The target is a BolA family transcriptional regulator from Pseudomonadota.

Target sequence: MTSTLDLIREKLAVLEPEHISLEDDSAAHAGHAGAREGGHYQLTIVSAAFTGLNRVARHRLVYQTLGELMQTRIHALAIQALSPDEL

Starting nanobody (the binder), numbered sequentially along the chain: QVQLVESGGGLVQPGGSLRLSCAASGFTDNFIIVAWFRQAPGKEREGVSWLLIIRDSTTYVDSVKDRFTISRHNANNTVYLQMNMLKPEDTAIYYCAAWGRVLVGGGADVKLYWGQGTQVTVSS

Structure prediction before any mutation:
């Protein structure tokens, strides 16, 4: 059974990230016992694909690369997207 | 205005080959990723191959790895998908896609462009 984290990593592989850190924040955002607040993720990603893009464009590239996961599996995604030359 | 137009689809026997072409026009030197997607009847559209322009590197889903090759020819602004050892399960509408930098207001943005699709049918 493929986890949402695994699916996210697979989709983002096309950006050939030099670094990727992905955390499931769903428990931190759960409101009540039994509440289904799943699908909250924190992403840090370093990729040459972001070179020359501003923050909004980087987020859009990530959203578009994730495609249908943004509509089906991901409720909220916090993104820190960096190009390698910014390190 | 970026436009993507696919061609090269058709009917082919199992084990055969086809080369799909995607003619690109507009601001094509601003592409970040070019890709091929496919949609089989009753299934969701899925990506099959990507070319990351800045690294000139390719990525494939496992089901087409070693059978399909994505490439780009700068001189004619065309993206290709060479499909070898075709199987009935490769039957689908194939779409060319591109992520491109666009200049919008106060800075760069990214837009996803789609072609209209070309039918590939693999049948004995």
């Amino acid at each position: 059974m493929t986890s949402t984290l695994d699916l996210i990593r697979e989709k983002l592989a096309v950006l050939e990230p030099e670094h990727i850190s992905l955390e499931d924040d769903s428990a931190a955002h759960a409101g009540h016992a039994g509440a289904r607040e799943g699908g909250h993720y924190q992403l840090t990603i370093v990729s040459a694909a972001f070179t020359g893009l501003n923050r909004v464009a980087r987020h859009r590239l990530v959203y578009q690369t994730l495609g249908e996961l943004m509509q089906t599996r991901i409720h909220a995604l916090a993104i820190q997207a960096l190009s390698p030359d910014e390190l | 205005q970026v436009q993507l137009v696919e061609s090269g689809g058709g009917l082919v026997q199992p084990g055969g080959s086809l080369r799909l072409s995607c003619a690109a026009s507009g601001f094509t030197d601003n592409f970040i990723i070019v890709a091929w997607f496919r949609q089989a009847p009753g299934k969701e559209r899925e990506g099959v191959s990507w070319l990351l322009i800045i690294r000139d590197s390719t990525t494939y889903v496992d089901s087409v790895k070693d059978r399909f090759t994505i490439s780009r020819h700068n001189a004619n602004n065309t993206v290709y998908l060479q499909m070898n050892m075709l199987k009935p399960e490769d039957t689908a509408i194939y779409y060319c896609a591109a992520w491109g930098r666009v200049l919008v207001g106060g800075g760069a943005d990214v837009k996803l462009y789609w072609g209209q699709g070309t039918q590939v049918t693999v049948s004995s």

All structures and outcomes here are computed rather than measured, and come from evaluating the interface in predicted complexes.

## Mutant 1: V110T

Binder V110 lies in CDR3, and its contacts are unknown because the starting design cannot be placed reliably on the target. What does a similarly sized but polar threonine do here?

Result: The mutant scores below the starting design, which remains the working design. Its placement is also uncertain, so contacts cannot explain the drop.

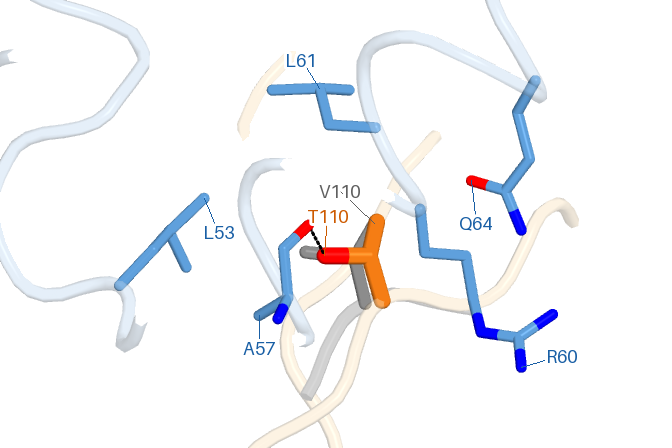
V110T near target L53, A57, R60, L61 and Q64, with the old side chain gray, the new one orange and target residues blue. Dashes in these pictures mark polar contacts in a single prediction; the description keeps to bonds found in a majority of the models.

## Mutant 2: G105S

Binder G105 begins a run of three glycines in CDR3, and its partners are likewise unknown. How does serine compare?

Result: Predicted binding is improved, and G105S enters the working design. The binder can now be placed on the target, although S105 makes no consistent contact. Serine allows fewer backbone conformations than glycine, so it may help the loop settle.

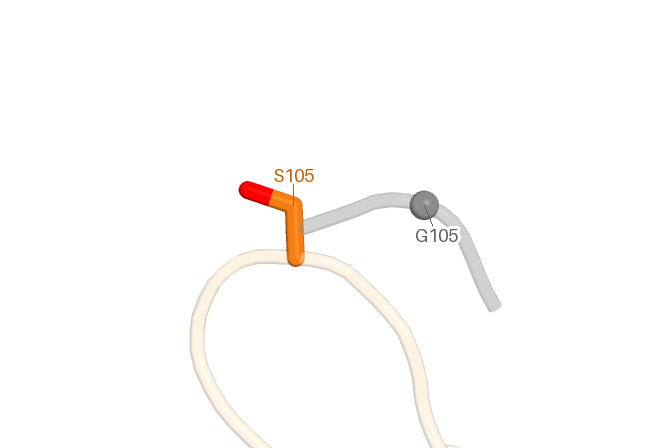
G105S, with the old binder laid onto the new pose and no target residue near enough to draw.

## Mutant 3: L103P

Binder L103, also in CDR3, has no lasting contact with the target. What happens when proline takes its place?

Result: This mutant is predicted to bind more tightly, and L103P is kept. P103 has no lasting contact either. The benefit is probably indirect, perhaps because the proline ring holds the backbone in a useful shape.

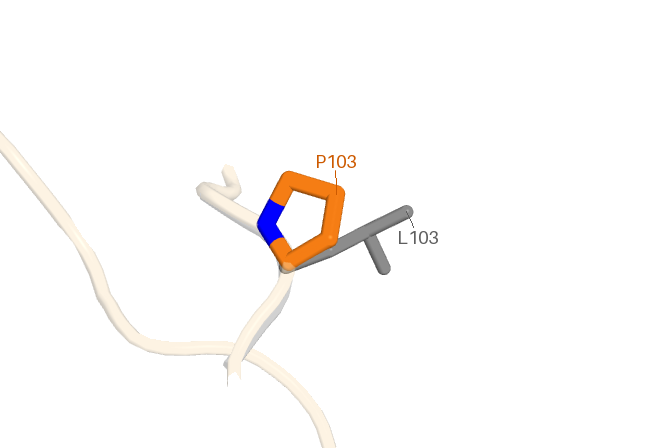
L103P, with no target residue close enough to be shown.

## Mutant 4: G106S

Binder G106 in CDR3 only grazes N54, in a target loop. What follows from giving it a serine side chain?

Result: The substitution is predicted to stabilize the complex and joins the working design. S106 forms a hydrogen bond to target N54, and binder A108 now packs against target L53. A small polar residue seems to suit the asparagine and may help seat the neighboring stretch of CDR3.

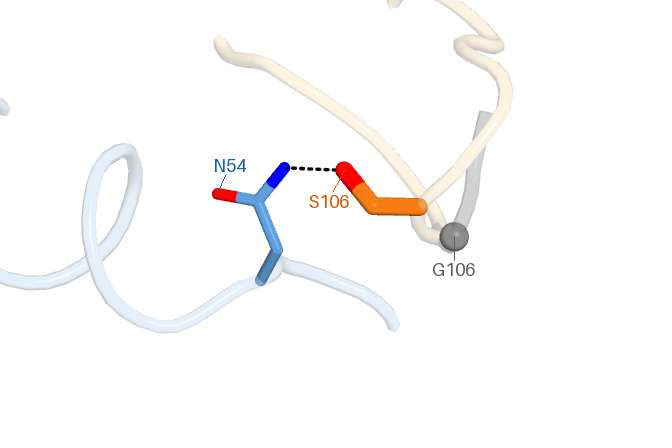
G106S beside target N54.

## Mutant 5: S106P

Binder S106 now hydrogen-bonds to target N54. How does proline fare at this CDR3 position?

Result: Predicted binding is much weaker, so serine stays. P106 only brushes target N54, binder A108 loses its packing on target L53, and binder L52 trades target A49 for L15. Proline has no hydrogen-bond donor and may also bend the loop unfavorably here.

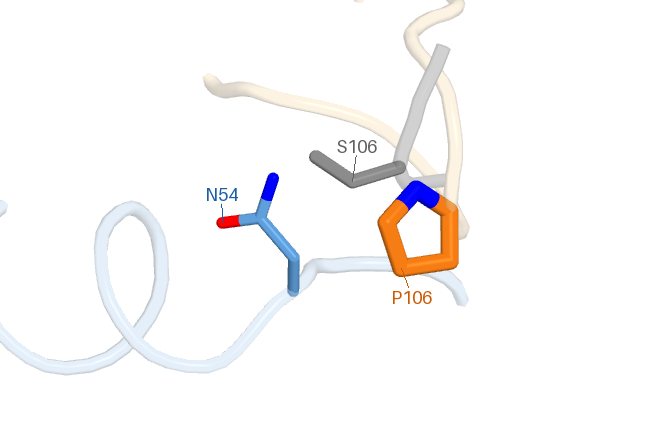
S106P beside target N54.

## Mutant 6: L52S

In CDR2, binder L52 rests against target E16 and A49. What is the effect of a small, polar serine?

Result: The mutant scores far below the working design and is set aside. It can no longer be docked with confidence, so its contacts are unknown. Leucine's nonpolar bulk probably helps anchor CDR2.

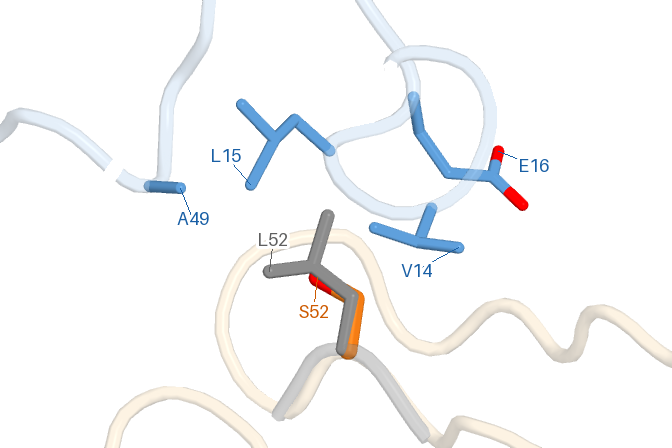
L52S laid onto the earlier design's pose, with target V14, L15, E16 and A49.

## Mutant 7: L52V

Binder L52 is still packed on target E16 and A49. How does valine, nonpolar but shorter, compare?

Result: Predicted binding is sharply reduced, and leucine is retained. V52 makes only glancing contact with target V14 and E16, and binder A108 comes off target L53. Binder R55 gains packing on target E18 and A48, and binder T59 gains a hydrogen bond to target E16, but these do not compensate. Together with L52S, this suggests that the position needs leucine's reach as well as its nonpolar character.

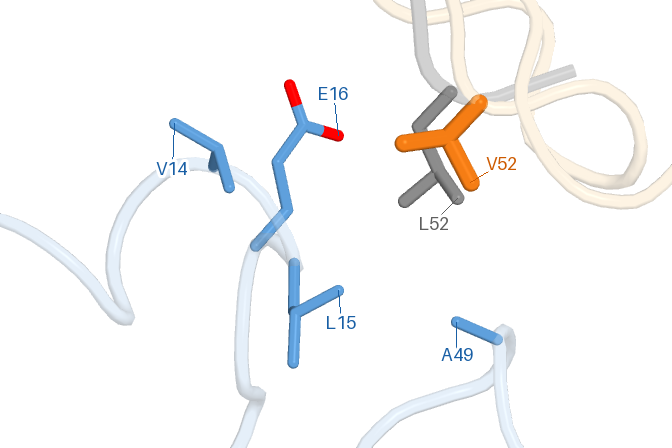
L52V with target V14, L15, E16 and A49.

## Mutant 8: R55Y

Binder R55 in CDR2 forms a salt bridge with E18, on a target strand. What happens with an uncharged, aromatic tyrosine?

Result: Predicted binding is essentially unchanged, and the working design keeps arginine. Y55 hydrogen-bonds to target E18 and packs against target A48. These contacts appear to offset the lost charge pair.

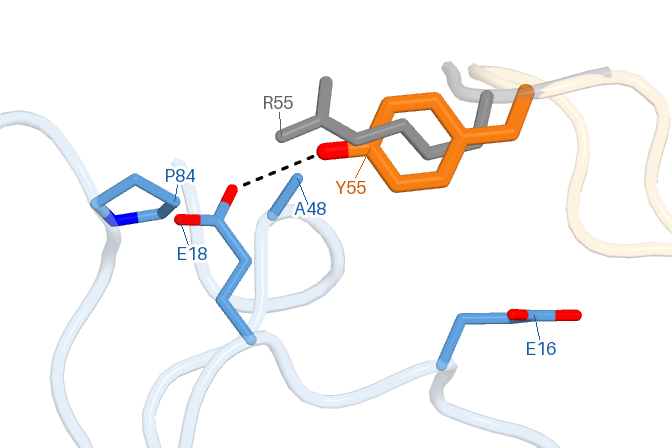
R55Y with target E16, E18, A48 and P84.

## Mutant 9: W50L

Binder W50 in CDR2 lies against V14, in a target helix. What does leucine do in its place?

Result: The mutant is predicted to bind far more weakly, so tryptophan remains. No dependable placement emerges for it. Leucine is hydrophobic too, but may be too small to replace the broad indole ring.

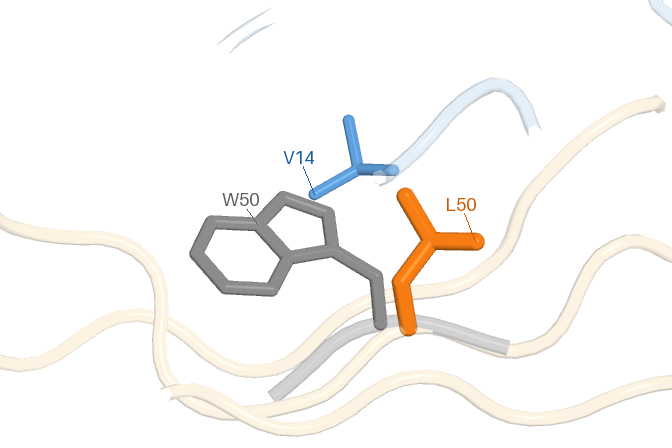
W50L beside target V14.

## Mutant 10: I33L

Binder I33 in CDR1 lightly touches target L15 and L61. Does it matter if the same atoms branch differently, as in leucine?

Result: Predicted binding is stronger, and I33L is carried forward. L33 just reaches target V14 and L15, while binder L52 switches its packing from target A49 to L15. Leucine may let the surrounding nonpolar groups fit together better. The contacts explain little, however, since the same L52 switch also occurs in S106P.

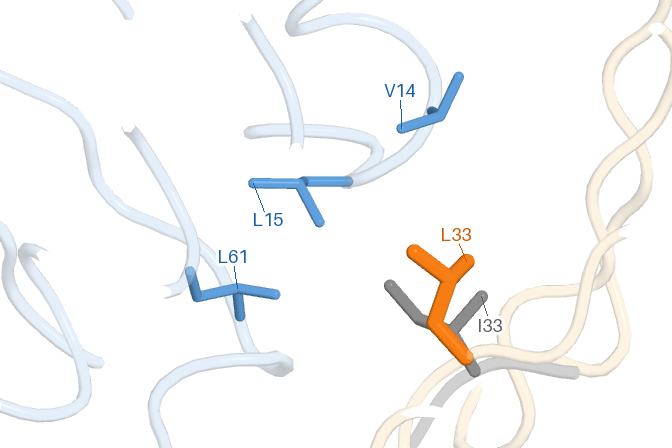
I33L with target V14, L15 and L61.

## Mutant 11: L112F

Binder L112 in CDR3 packs against Q64, on a target helix. How does a larger, aromatic phenylalanine fare?

Result: Predicted binding is reduced, and L112 stays. Despite its size, F112 makes only faint contact with target Q64. The rigid ring probably cannot nestle against the helix as leucine does.

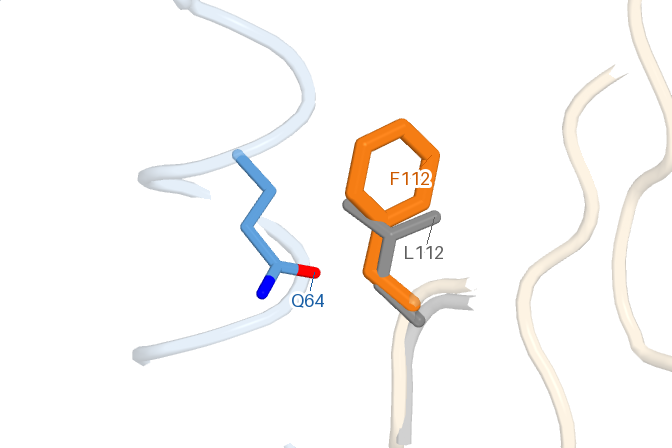
L112F beside target Q64.

## Mutant 12: I54R

Binder I54 in CDR2 sits against target A48. What follows from introducing a long, charged arginine?

Result: The substitution is predicted to destabilize the complex greatly and is not adopted. R54 packs on and hydrogen-bonds to target T51 instead of packing on A48. A compact nonpolar group likely suits the alanine's methyl, and the new hydrogen bond does not make up for losing that match.

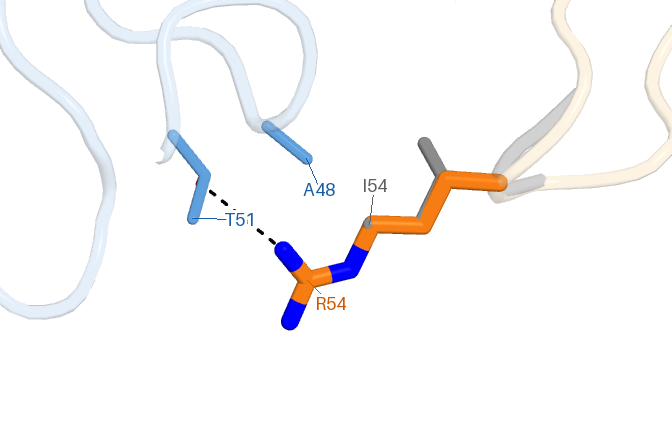
I54R with target A48 and T51.

## Mutant 13: W50M

In the working design, binder W50 packs on target V14. How does a long, flexible methionine compare?

Result: This mutant scores far below the working design, which keeps W50. M50 still packs on target V14, and binder L52 regains target A49, so the contacts alone do not account for the loss. With both leucine and methionine falling short, tryptophan's size and rigid, flat shape probably matter.

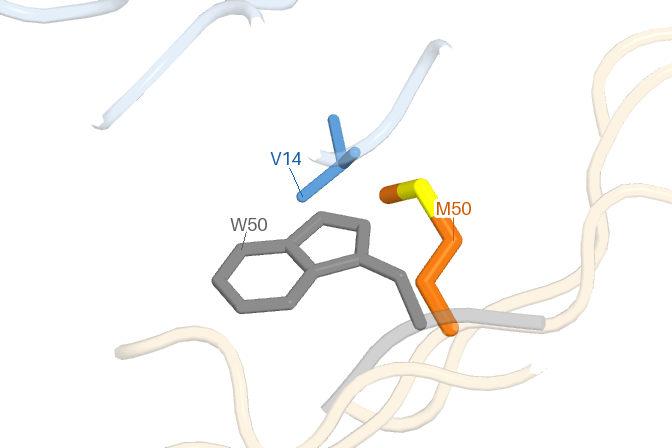
W50M beside target V14.

## Mutant 14: D109L

Binder D109 in CDR3 makes a salt bridge with R60, on a target helix. What is the effect of a nonpolar leucine?

Result: Predicted binding is far weaker, and aspartate is kept. The mutant's position on the target becomes uncertain. Leucine cannot pair with the arginine's charge, which may remove an anchor for the whole binder.

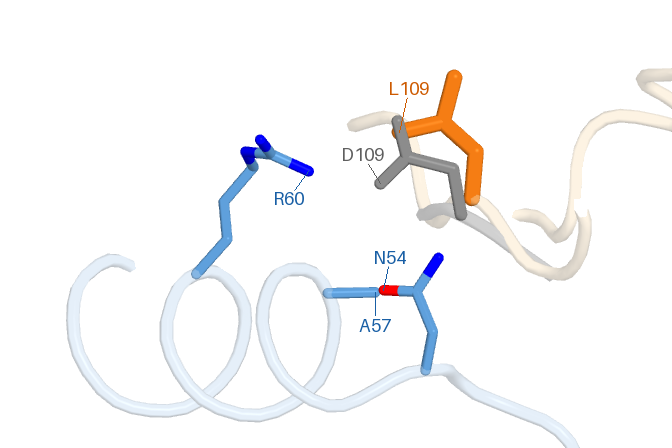
D109L laid onto the earlier design's pose, with target N54, A57 and R60.

## Mutant 15: A108V

Binder A108 in CDR3 packs on target L53, and its backbone hydrogen-bonds to the backbone of target G52 and N54. What do the two extra carbons of valine do?

Result: The mutant is predicted to bind more weakly, so alanine remains. V108 keeps the L53 packing and the N54 bond but loses the bond to G52. Binder R101 also loses its hydrogen bond to the backbone of target T51. The branched side chain probably hinders the close approach of the two loops.

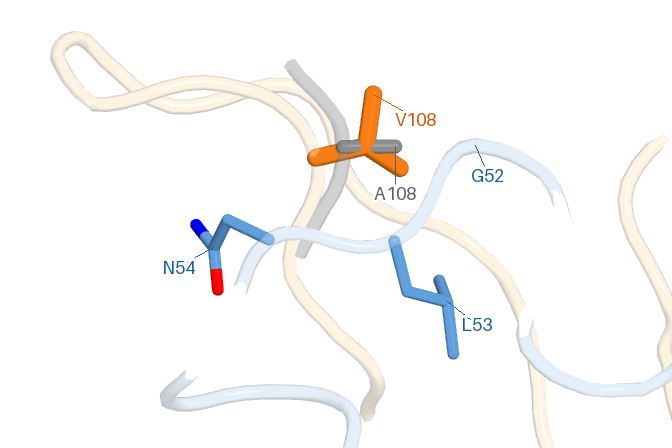
A108V with target G52, L53 and N54.

## Mutant 16: D109S

Binder D109 is still paired with target R60. How does serine, polar but uncharged, fare here?

Result: Predicted binding is greatly reduced, and the working design is unaltered. The binder shifts on the target, leaving S109 without a consistent partner. The hydrogen bonds from binder R101 to the target T51 backbone and from binder S106 to target N54 both disappear. Since neither leucine nor serine stands in for aspartate, the negative charge is probably what counts.

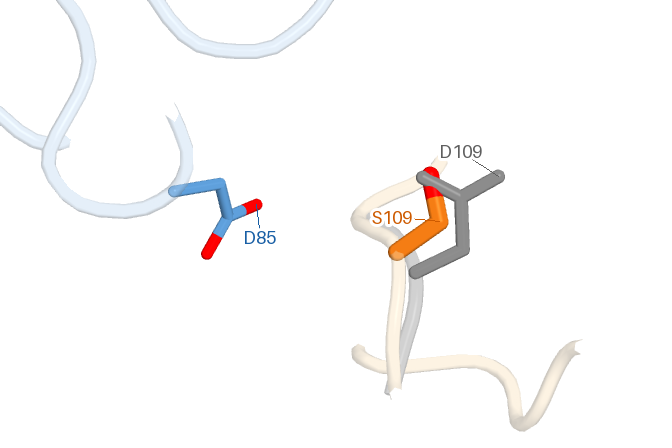
D109S, with the old binder laid onto the new pose and target D85 shown.

## Mutant 17: I32G

Binder I32 in CDR1 packs against target A49 and L53. What happens with glycine, which has no side chain?

Result: The substitution is predicted to destabilize the complex severely, and I32 is retained. G32 has no sustained contact with the target. Removing the side chain likely leaves a gap over these nonpolar residues and may also loosen CDR1.

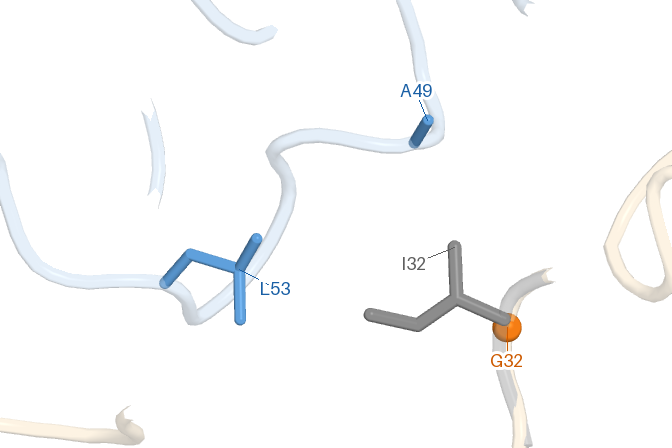
I32G with target A49 and L53.

## The final design and what the target favors

The best design overall is I33L+L103P+G105S+G106S. It scores far above the starting nanobody, and its predicted interface is moderately confident.

Final sequence: QVQLVESGGGLVQPGGSLRLSCAASGFTDNFILVAWFRQAPGKEREGVSWLLIIRDSTTYVDSVKDRFTISRHNANNTVYLQMNMLKPEDTAIYYCAAWGRVPVSSGADVKLYWGQGTQVTVSS

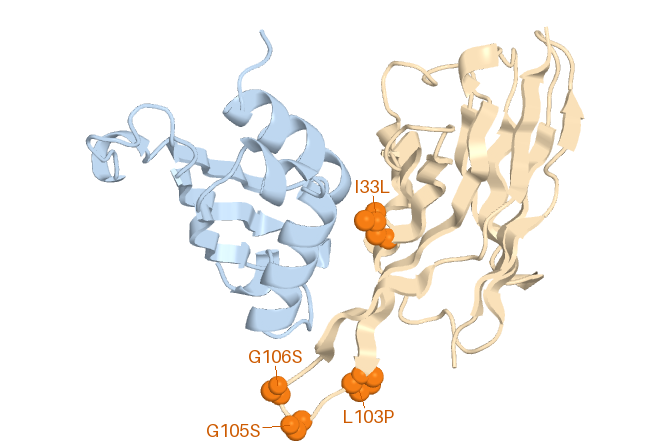
The whole final complex, with the target pale blue, the binder pale orange and side chains that differ from the start as orange spheres.

The predictions favor well-fitted nonpolar side chains on the binder: I32 against target A49 and L53, tryptophan at 50 against V14, leucine at 52 against L15 and E16, I54 against A48, and L112 against Q64. Leucine is preferred to isoleucine at binder position 33.

In CDR3, they favor a negative charge at 109 facing target R60, a small alanine at 108 that lets the backbone pair with target G52 and N54, and serine at 106 to hydrogen-bond with N54. Binder P103 and S105 seem to help by shaping the loop. Opposite target E18, arginine and tyrosine at binder position 55 do about equally well.

Binder V110 packs on target A57 and R60, though its only substitution was tested before a reliable placement existed. Other modelled contacts are untested: binder W99 with target L61 and Q64, binder R101 with the target T51 backbone, binder S57 with target E16, and binder T59 with target V14. So is a possible repulsion between binder framework E44 and target E68.

The predictions argue against shrinking binder positions 32, 50 or 52, adding bulk at 108 or 112, placing arginine at 54 or proline at 106, and removing the charge at 109.